# Redesigning a nanobody against a YgiT-type zinc finger

The surface this nanobody covers spreads across strands, loops and a helical stretch of its target, a YgiT-type zinc finger protein from a Candidatus Woesearchaeota archaeon. All structures and binding effects here come from computation rather than measurement.

Target sequence: MKKCYICGKGELKKKIIPYKLYGIEVGKYKGEKCTKCGEVFYSEEEVDRMTKRVKELGLWGLETKTKVTKVGNSLDIRINKKIVEFLNIKQGEEVTIYPESKGKLVITI

Starting nanobody: QVQLQESGGGLVQAGGSLRLSCAASGSNFRFRSRTWYRQAPGKQREWVATMGPLGNPHYASSVEGRFTLSRDNAKNTVYLQMNSLKPEDTAVYYCNLVRGSKAYWGQGTQVTVSS

Modelled complex:
Amino acid sequence: MKKCYICGKGELKKKIIPYKLYGIEVGKYKGEKCTKCGEVFYSEEEVDRMTKRVKELGLWGLETKTKVTKVGNSLDIRINKKIVEFLNIKQGEEVTIYPESKGKLVITI
Amino acid sequence: QVQLQESGGGLVQAGGSLRLSCAASGSNFRFRSRTWYRQAPGKQREWVATMGPLGNPHYASSVEGRFTLSRDNAKNTVYLQMNSLKPEDTAVYYCNLVRGSKAYWGQGTQVTVSS
């Protein structure tokens, strides 16, 4: 019986855990979940399978950095090509944009 | 090779705030946990907080409600926002990552909270 590597208090129990990323079902993966803190641990082989599948689905690297630019009296944000392809955004499409919080901007396609 | 770099420590008055950073280099570690520990003089190293491999944060009871984890996967970095700091939070804060059977530790960053 293994103790949790993080909290040291719970047991690690083997579970098959479904994983979604950006609303897309990636798959189900074998993990060990702590009974106390809820943390999940994966073998290196399982991490490799998860990573491969995320890449196959085109979901790897959708978290990107870009700089805000100024155009006239307003500011622009360039949308990375991978994000454009994932969301299937076309030139000329109308989108809804609103702040979700003081630190989070949402664009609804 | 995996390397961890902590930053953001310093001296702050009680009630103040600091943000610690733990940057990892070598490869992307999205599906691996990143853990903060701290060690005060004369005490054993203690667990503070863990960002789980799927992005779920976990906190020690002594810091819950005051400390907040976040992460930036593009920078391979985990942040620990420490608010409402107390003199008892004074310690060297270490970032840890486990890959396979090997643990990687940063050099630590000193946090000192004066009364």
């Amino acid at each position: 019986m293994k103790k949790c590597y993080i909290c040291g208090k719970g047991e690690l129990k083997k579970k098959i855990i479904p994983y979604k990323l950006y609303g897309i079902e990636v798959g189900k993966y074998k993990g060990e979940k702590c009974t106390k803190c809820g943390e999940v641990f994966y073998s290196e082989e399982e991490v490799d399978r998860m990573t491969k599948r995320v890449k196959e689905l085109g979901l790897w690297g959708l978290e990107t950095k870009t700089k805000v630019t100024k155009v006239g009296n307003s500011l622009d944000i360039r949308i990375n090509k991978k994000i454009v392809e994932f969301l299937n955004i076309k030139q000329g499409e109308e989108v809804t944009i609103y702040p979700e919080s003081k630190g989070k901007l949402v664009i609804t396609i | 090779q995996v390397q961890l770099q902590e930053s953001g420590g310093g001296l702050v008055q009680a009630g103040g705030s600091l943000r610690l950073s733990c940057a990892a280099s070598g490869s992307n570690f999205r599906f691996r946990s990143r853990t903060w520990y701290r060690q005060a003089p004369g005490k054993q190293r203690e667990w503070v907080a863990t960002m789980g491999p799927l992005g779920n944060p976990h906190y020690a009871s002594s810091v819950e409600g005051r400390f907040t984890l976040s992460r930036d996967n593009a920078k391979n970095t985990v942040y620990l926002q420490m608010n409402s700091l107390k003199p008892e939070d004074t310690a060297v804060y270490y970032c840890n990552l486990v890959r396979g059977s090997k643990a990687y530790w940063g050099q630590g960053t000193q946090v000192t909270v004066s009364s």

Residues are numbered sequentially along each chain, not by an antibody scheme. At the outset, the binder's CDR1 loop lies against target Tyr19, Glu44, Val47, Met50 and Trp60. CDR2 meets target Ile6, Tyr19, Glu39, Val40 and Tyr42, while CDR3 reaches target Glu44. Every mutation is made in the working design, the best binder so far.

## Variant 1

Problem: Is the Ser33Pro variant predicted to retain less affinity than the starting nanobody?

Solution: No, it is predicted to hold more, and it becomes the working design. In CDR1, serine only grazes target Ile6 and Phe41, whereas proline rests against both and against Glu39. Its nonpolar ring probably fills this spot better and may also stiffen the loop.

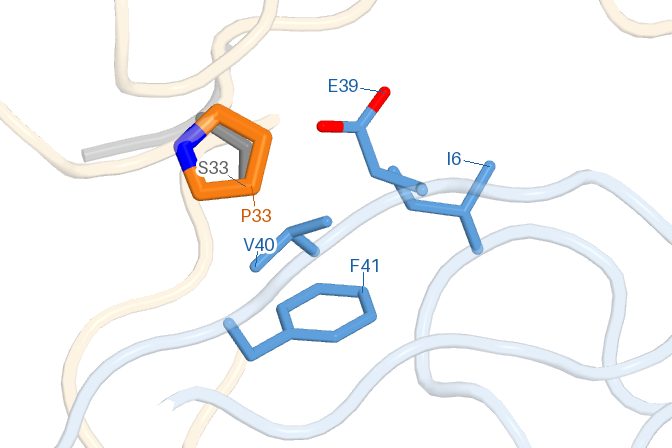
Ser33Pro beside target Ile6, Glu39 and Phe41, with the old side chain gray, the new one orange and target residues blue. Each close-up shows one of several predicted models, with close polar atoms joined by dashes; some don't hold up in repeat predictions, and the text doesn't count them.

## Variant 2

Problem: Should we expect Asn28Arg to make the binder stick better?

Solution: No, predicted binding is much worse. Both CDR1 side chains lie against target Trp60, but arginine brings a positive charge close to target Lys55. Repulsion is a plausible cause.

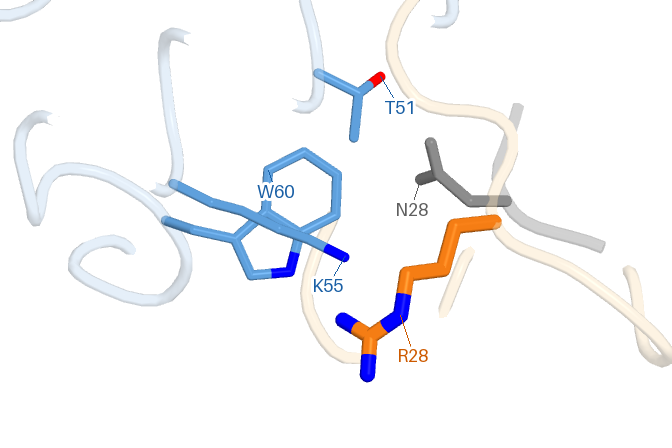
Asn28Arg with target Thr51, Lys55 and Trp60.

## Variant 3

Problem: With Arg32Lys, would the modelled complex be more or less stable?

Solution: Less stable. Lysine keeps this CDR1 position's salt bridge to target Glu44 but loses arginine's packing on Val47. Although binder Asn28 gains a hydrogen bond to target Thr51, charge alone seems insufficient to replace arginine.

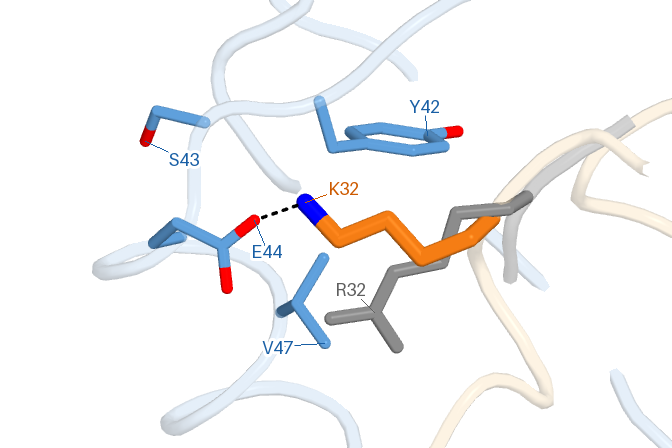
Arg32Lys with target Glu44 and Val47.

## Variant 4

Problem: What is the predicted effect of Arg99Asp on complex formation?

Solution: It is strongly disfavoured. In CDR3, arginine lies along target Glu44 and forms a salt bridge with it. Aspartate would presumably repel that glutamate, but the variant cannot be placed reliably on the target, so its contacts are unknown.

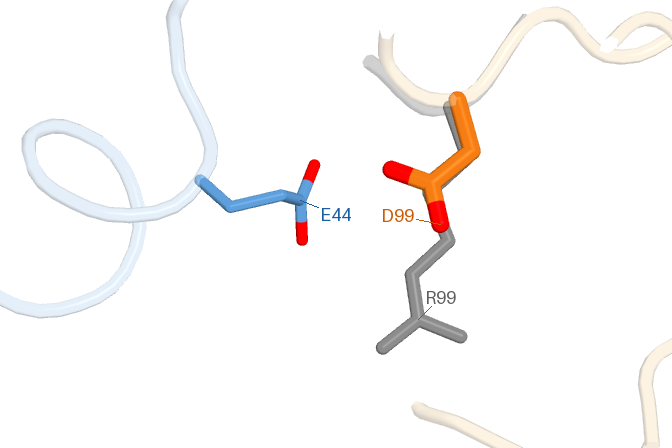
Arg99Asp near target Glu44, overlaid on the earlier design's placement.

## Variant 5

Problem: Does Gly100Arg reduce the binder's computed affinity?

Solution: Yes, it seems to decrease. Glycine in CDR3 only skims target Tyr5 and Glu44, while arginine packs against Glu44 and makes a backbone hydrogen bond to it. However, binder Arg99 loses its salt bridge, and binder Pro53 leaves target Val40 and Tyr42. The added bulk may displace more useful contacts.

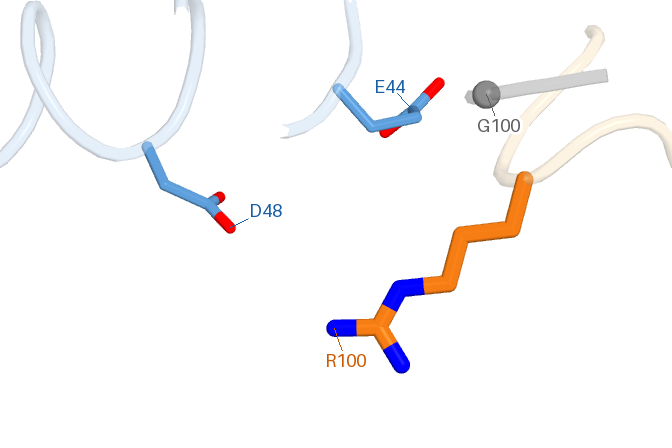
Gly100Arg near target Glu44 and Asp48, with the old binder overlaid on the new placement.

## Variant 6

Problem: Imagine the working design with only Ser101Pro added. How would its predicted affinity compare?

Solution: It would be lower. Serine in CDR3 leans on target Tyr5, but proline makes no lasting contact. Its constrained backbone may bend the loop away.

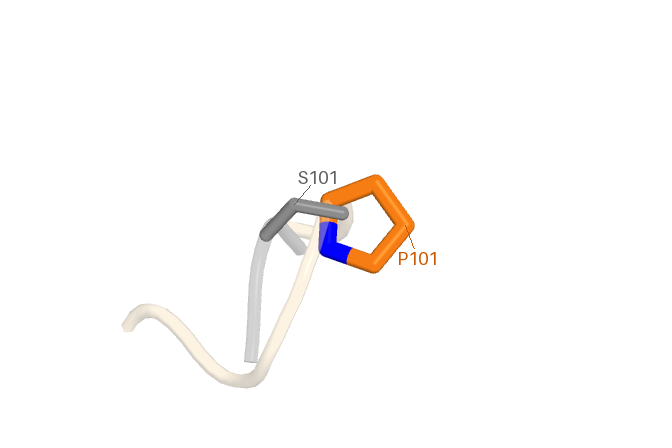
Ser101Pro, with the old binder overlaid on the new placement and no target residue close enough to draw.

## Variant 7

Problem: Is the Leu54Ser variant expected to retain less affinity than the working design?

Solution: Yes, it retains less in the model. Leucine in CDR2 nestles against target Tyr19 and Tyr42, while serine hydrogen-bonds to Glu39 instead. Nearby packing shifts, with binder Pro53 moving from target Tyr42 to Phe41 and binder Pro33 leaving Phe41. The polar bonds apparently cannot repay the lost hydrophobic contact.

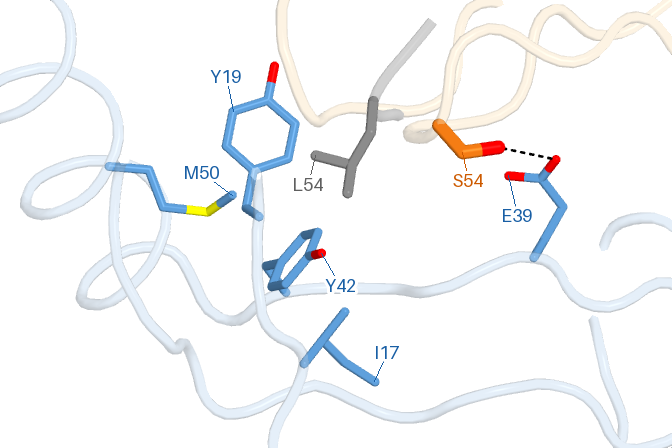
Leu54Ser with target Tyr19, Glu39 and Tyr42.

## Variant 8

Problem: Is Arg32Leu/Thr50Lys/His58Met predicted to tighten the binder's grip?

Solution: No, predicted binding is far worse, and no trustworthy arrangement of the complex emerges. The mutations remove Arg32's salt bridge to target Glu44 and, in CDR2, His58's hydrogen bond to target Glu39. They also put a long lysine where Thr50 brushed target Ile6 and Glu39. Their separate effects cannot be untangled.

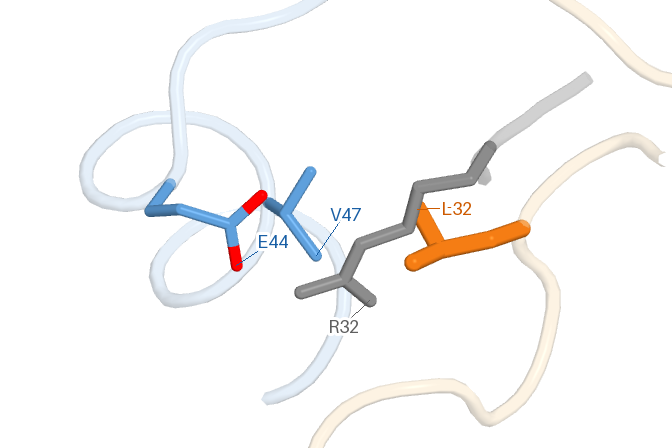
Arg32Leu near target Glu44 and Val47, overlaid on the earlier design's placement.

## Variant 9

Problem: If Arg32Asn went in, would the modelled complex gain or lose stability?

Solution: It would lose stability. Short, neutral asparagine gives up the salt bridge to target Glu44 and hardly reaches Val47. The position appears to need both length and charge.

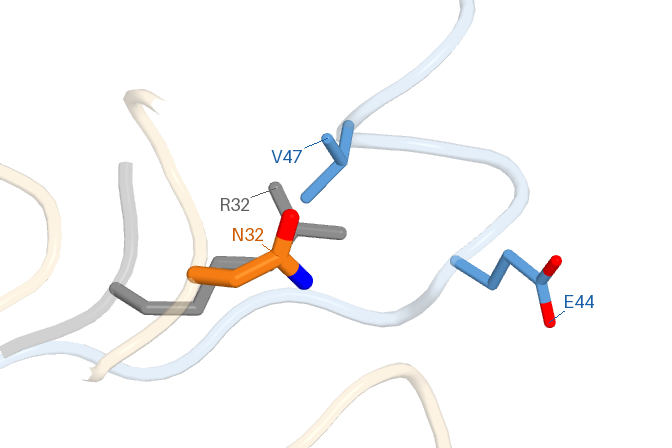
Arg32Asn with target Glu44 and Val47.

## Variant 10

Problem: What would you predict for complex formation with Ala103Gln?

Solution: It is predicted to be favoured, and this variant becomes the working design. Alanine in CDR3 has no persistent contact with the target, whereas glutamine lies against target Tyr5. The extra reach probably explains the gain.

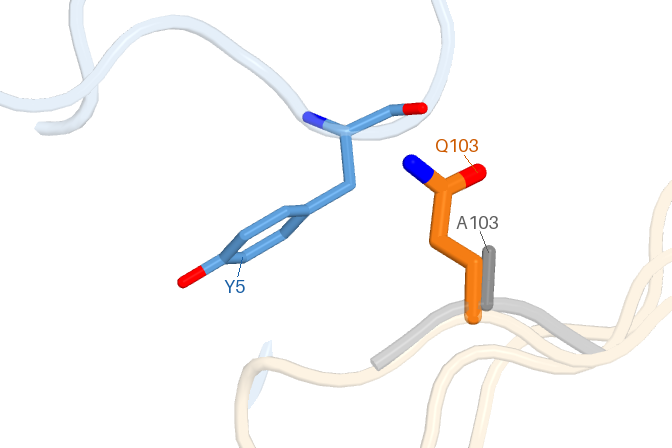
Ala103Gln with target Tyr5.

## Variant 11

Problem: Does Arg30Phe lower the predicted affinity?

Solution: Yes, it seems to fall sharply. Both CDR1 residues pack against target Trp60, so the local contact does not explain the drop. Elsewhere, some new packing appears, but binder Arg32 leaves target Val47, binder Pro33 leaves target Glu39, and framework Tyr37 loses its hydrogen bond to the backbone of target Ile6. The binder may sit differently as a whole.

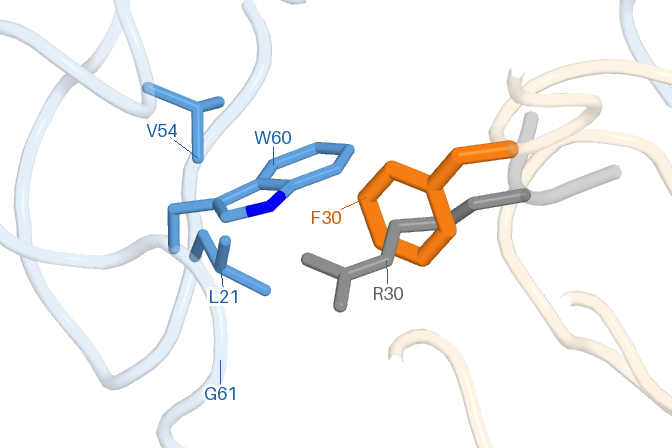
Arg30Phe with target Leu21, Val54 and Trp60.

## Variant 12

Problem: Suppose the working design, now carrying Gln103, receives Leu54Ser. How would its computed affinity compare?

Solution: It would be much lower. Serine again abandons target Tyr19 and Tyr42, this time finding no stable partner. Binder Pro33 also loses target Glu39, and binder Ser101 loses target Tyr5. This strengthens the case for a hydrophobic side chain at position 54.

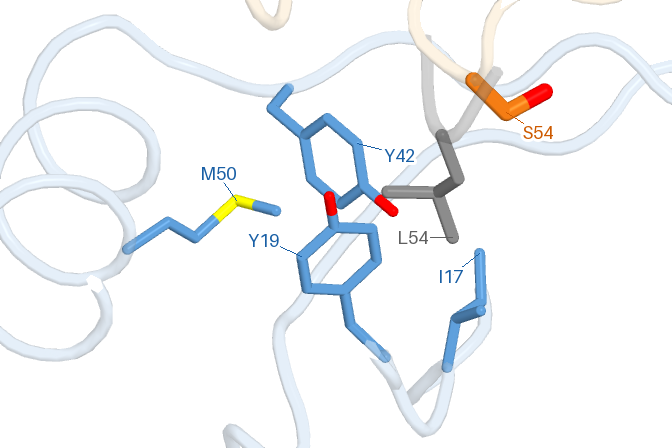
Leu54Ser with target Ile17, Tyr19, Tyr42 and Met50.

## Variant 13

Problem: Is the Asn28Trp/Pro33Ala/Ser101Leu variant predicted to retain less affinity?

Solution: Yes, far less. Tryptophan and leucine keep their predecessors' contacts with target Trp60 and Tyr5, respectively, but alanine loses proline's hold on target Glu39 and Phe41. Binder Arg32 also slips off target Val47. Removing proline is a reasonable suspect, though this variant does not isolate it.

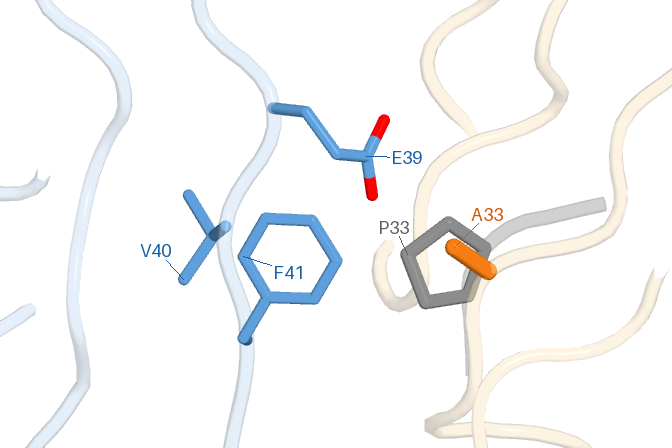
Pro33Ala with target Glu39, Val40 and Phe41.

## Variant 14

Problem: Would you expect Gly52Lys to make the binder stick better?

Solution: No, modelled binding is much worse. Lysine in CDR2 presses against target Glu39, which glycine only grazed, yet forms no salt bridge. Binder Pro53 loses target Val40 and Tyr42, and binder Asn28 loses target Trp60, despite new hydrogen bonds from CDR1. There may be too little room for a long side chain.

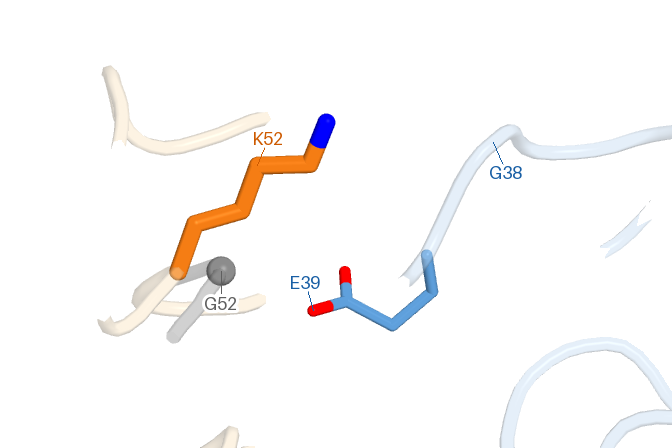
Gly52Lys with target Gly38 and Glu39.

## Variant 15

Problem: Would Lys102Arg make the predicted complex more or less stable?

Solution: It is about equally stable, and the working design stays unchanged. Neither CDR3 side chain engages the target consistently, and the charge is conserved. Binder Ser101 loses touch with target Tyr5 at no evident cost, so that contact alone may not explain the earlier Ser101Pro result.

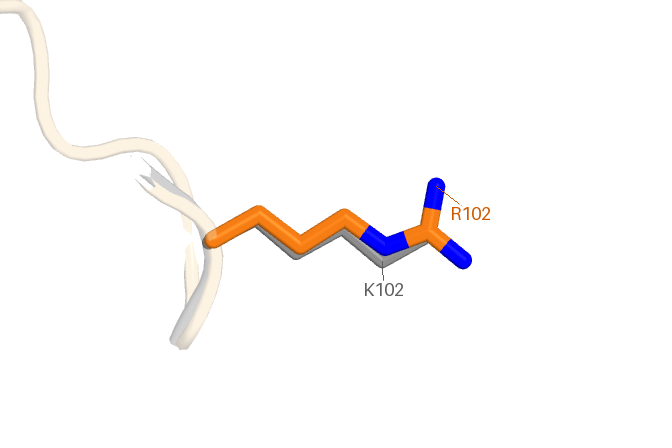
Lys102Arg, with no target residue near enough to draw.

## Variant 16

Problem: How is Leu54Asn/Arg99Lys/Gly100Ser predicted to affect complex formation?

Solution: It is disfavoured. Asparagine keeps target Tyr19 but loses Tyr42, while lysine preserves the packing and salt bridge at target Glu44. Serine trades glycine's backbone hydrogen bond to Glu44 for its own bond and packing, and binder Ser101 gains a hydrogen bond to target Tyr5. Losing leucine may be the cost, but the other mutations could contribute.

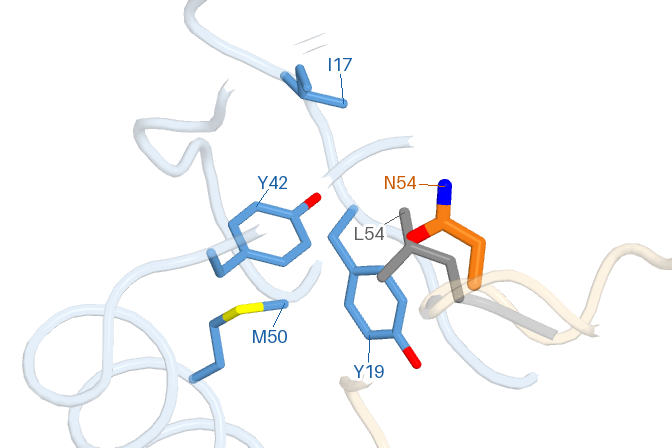
Leu54Asn with target Tyr19 and Tyr42.

## Variant 17

Problem: Does Arg32Val reduce the modelled affinity?

Solution: Yes, it seems to drop steeply. Valine holds neither target Glu44 nor Val47, and binder Gly100 loses its backbone hydrogen bond to Glu44. A short hydrophobic group apparently cannot do either of arginine's jobs.

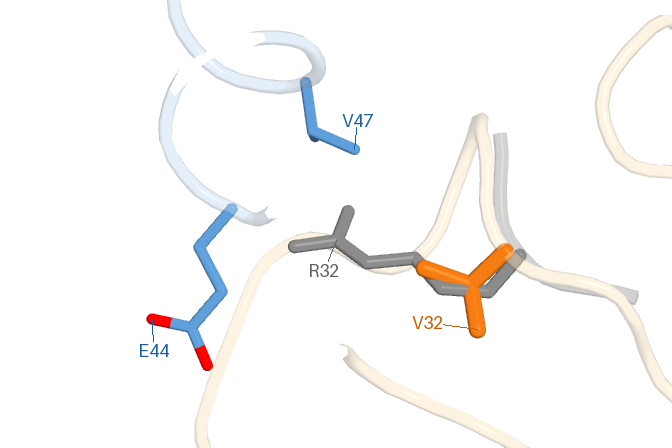
Arg32Val with target Glu44 and Val47.

## Variant 18

Problem: Picture the working design with Arg30Phe/Arg34Val/Pro53Ser. How would its predicted affinity compare?

Solution: It would be higher, and all three mutations are kept. Like proline, Ser53 packs against target Tyr42, but it adds hydrogen bonds to target Glu39 and the backbone of Val40. Phe30 stays on target Trp60, while CDR1 position 34 has no lasting target contact before or after. Binder Pro33 regains target Ile6, although binder Asn28, Arg32 and Thr50 each lose some packing.

Serine's ability to donate hydrogen bonds, which proline lacks, is an attractive explanation, but no mutation can take sole credit. Arg30Phe by itself was strongly unfavourable, so context evidently matters.

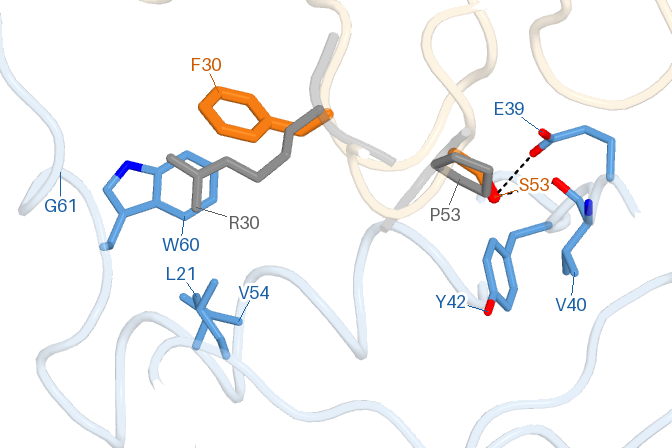
Pro53Ser and Arg30Phe with target Glu39, Val40, Tyr42 and Trp60.

## What the predictions favor

The best design is variant 18, carrying Arg30Phe/Ser33Pro/Arg34Val/Pro53Ser/Ala103Gln. It is predicted to bind far better than the starting nanobody, and its interface is modelled with confidence.

Final sequence: QVQLQESGGGLVQAGGSLRLSCAASGSNFFFRPVTWYRQAPGKQREWVATMGSLGNPHYASSVEGRFTLSRDNAKNTVYLQMNSLKPEDTAVYYCNLVRGSKQYWGQGTQVTVSS

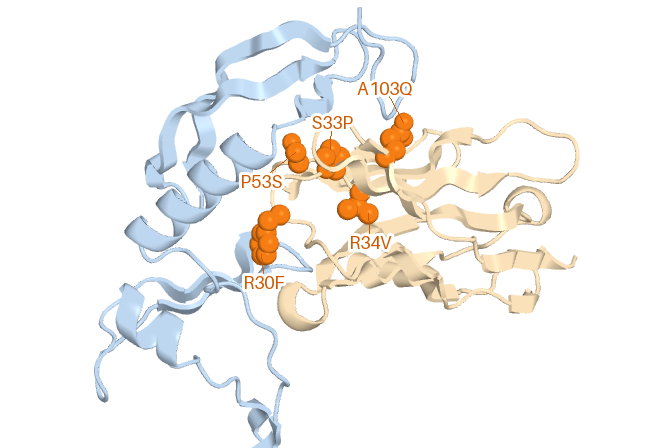
The whole final complex, with the target pale blue, the binder pale orange and side chains that differ from the start as orange spheres.

The predictions favor long, positive side chains facing target Glu44, with arginine at binder positions 32 and 99. They also favor fitted packing: binder Pro33 against target Ile6, Glu39 and Phe41, binder Leu54 against target Tyr19 and Tyr42, and binder Gln103 against target Tyr5. Binder Phe31, never varied, covers target Tyr19, Val47 and Met50. A small hydrogen-bonding residue at position 53 suits target Glu39 and Val40, though Ser53, Phe30 and Val34 are supported only as a set.

The predictions argue against shortening Arg32, putting an acid at 99, or making position 54 small and polar. They also discourage arginine at 28 near target Lys55, proline at 101, and long side chains in place of the binder's Gly52 and Gly100.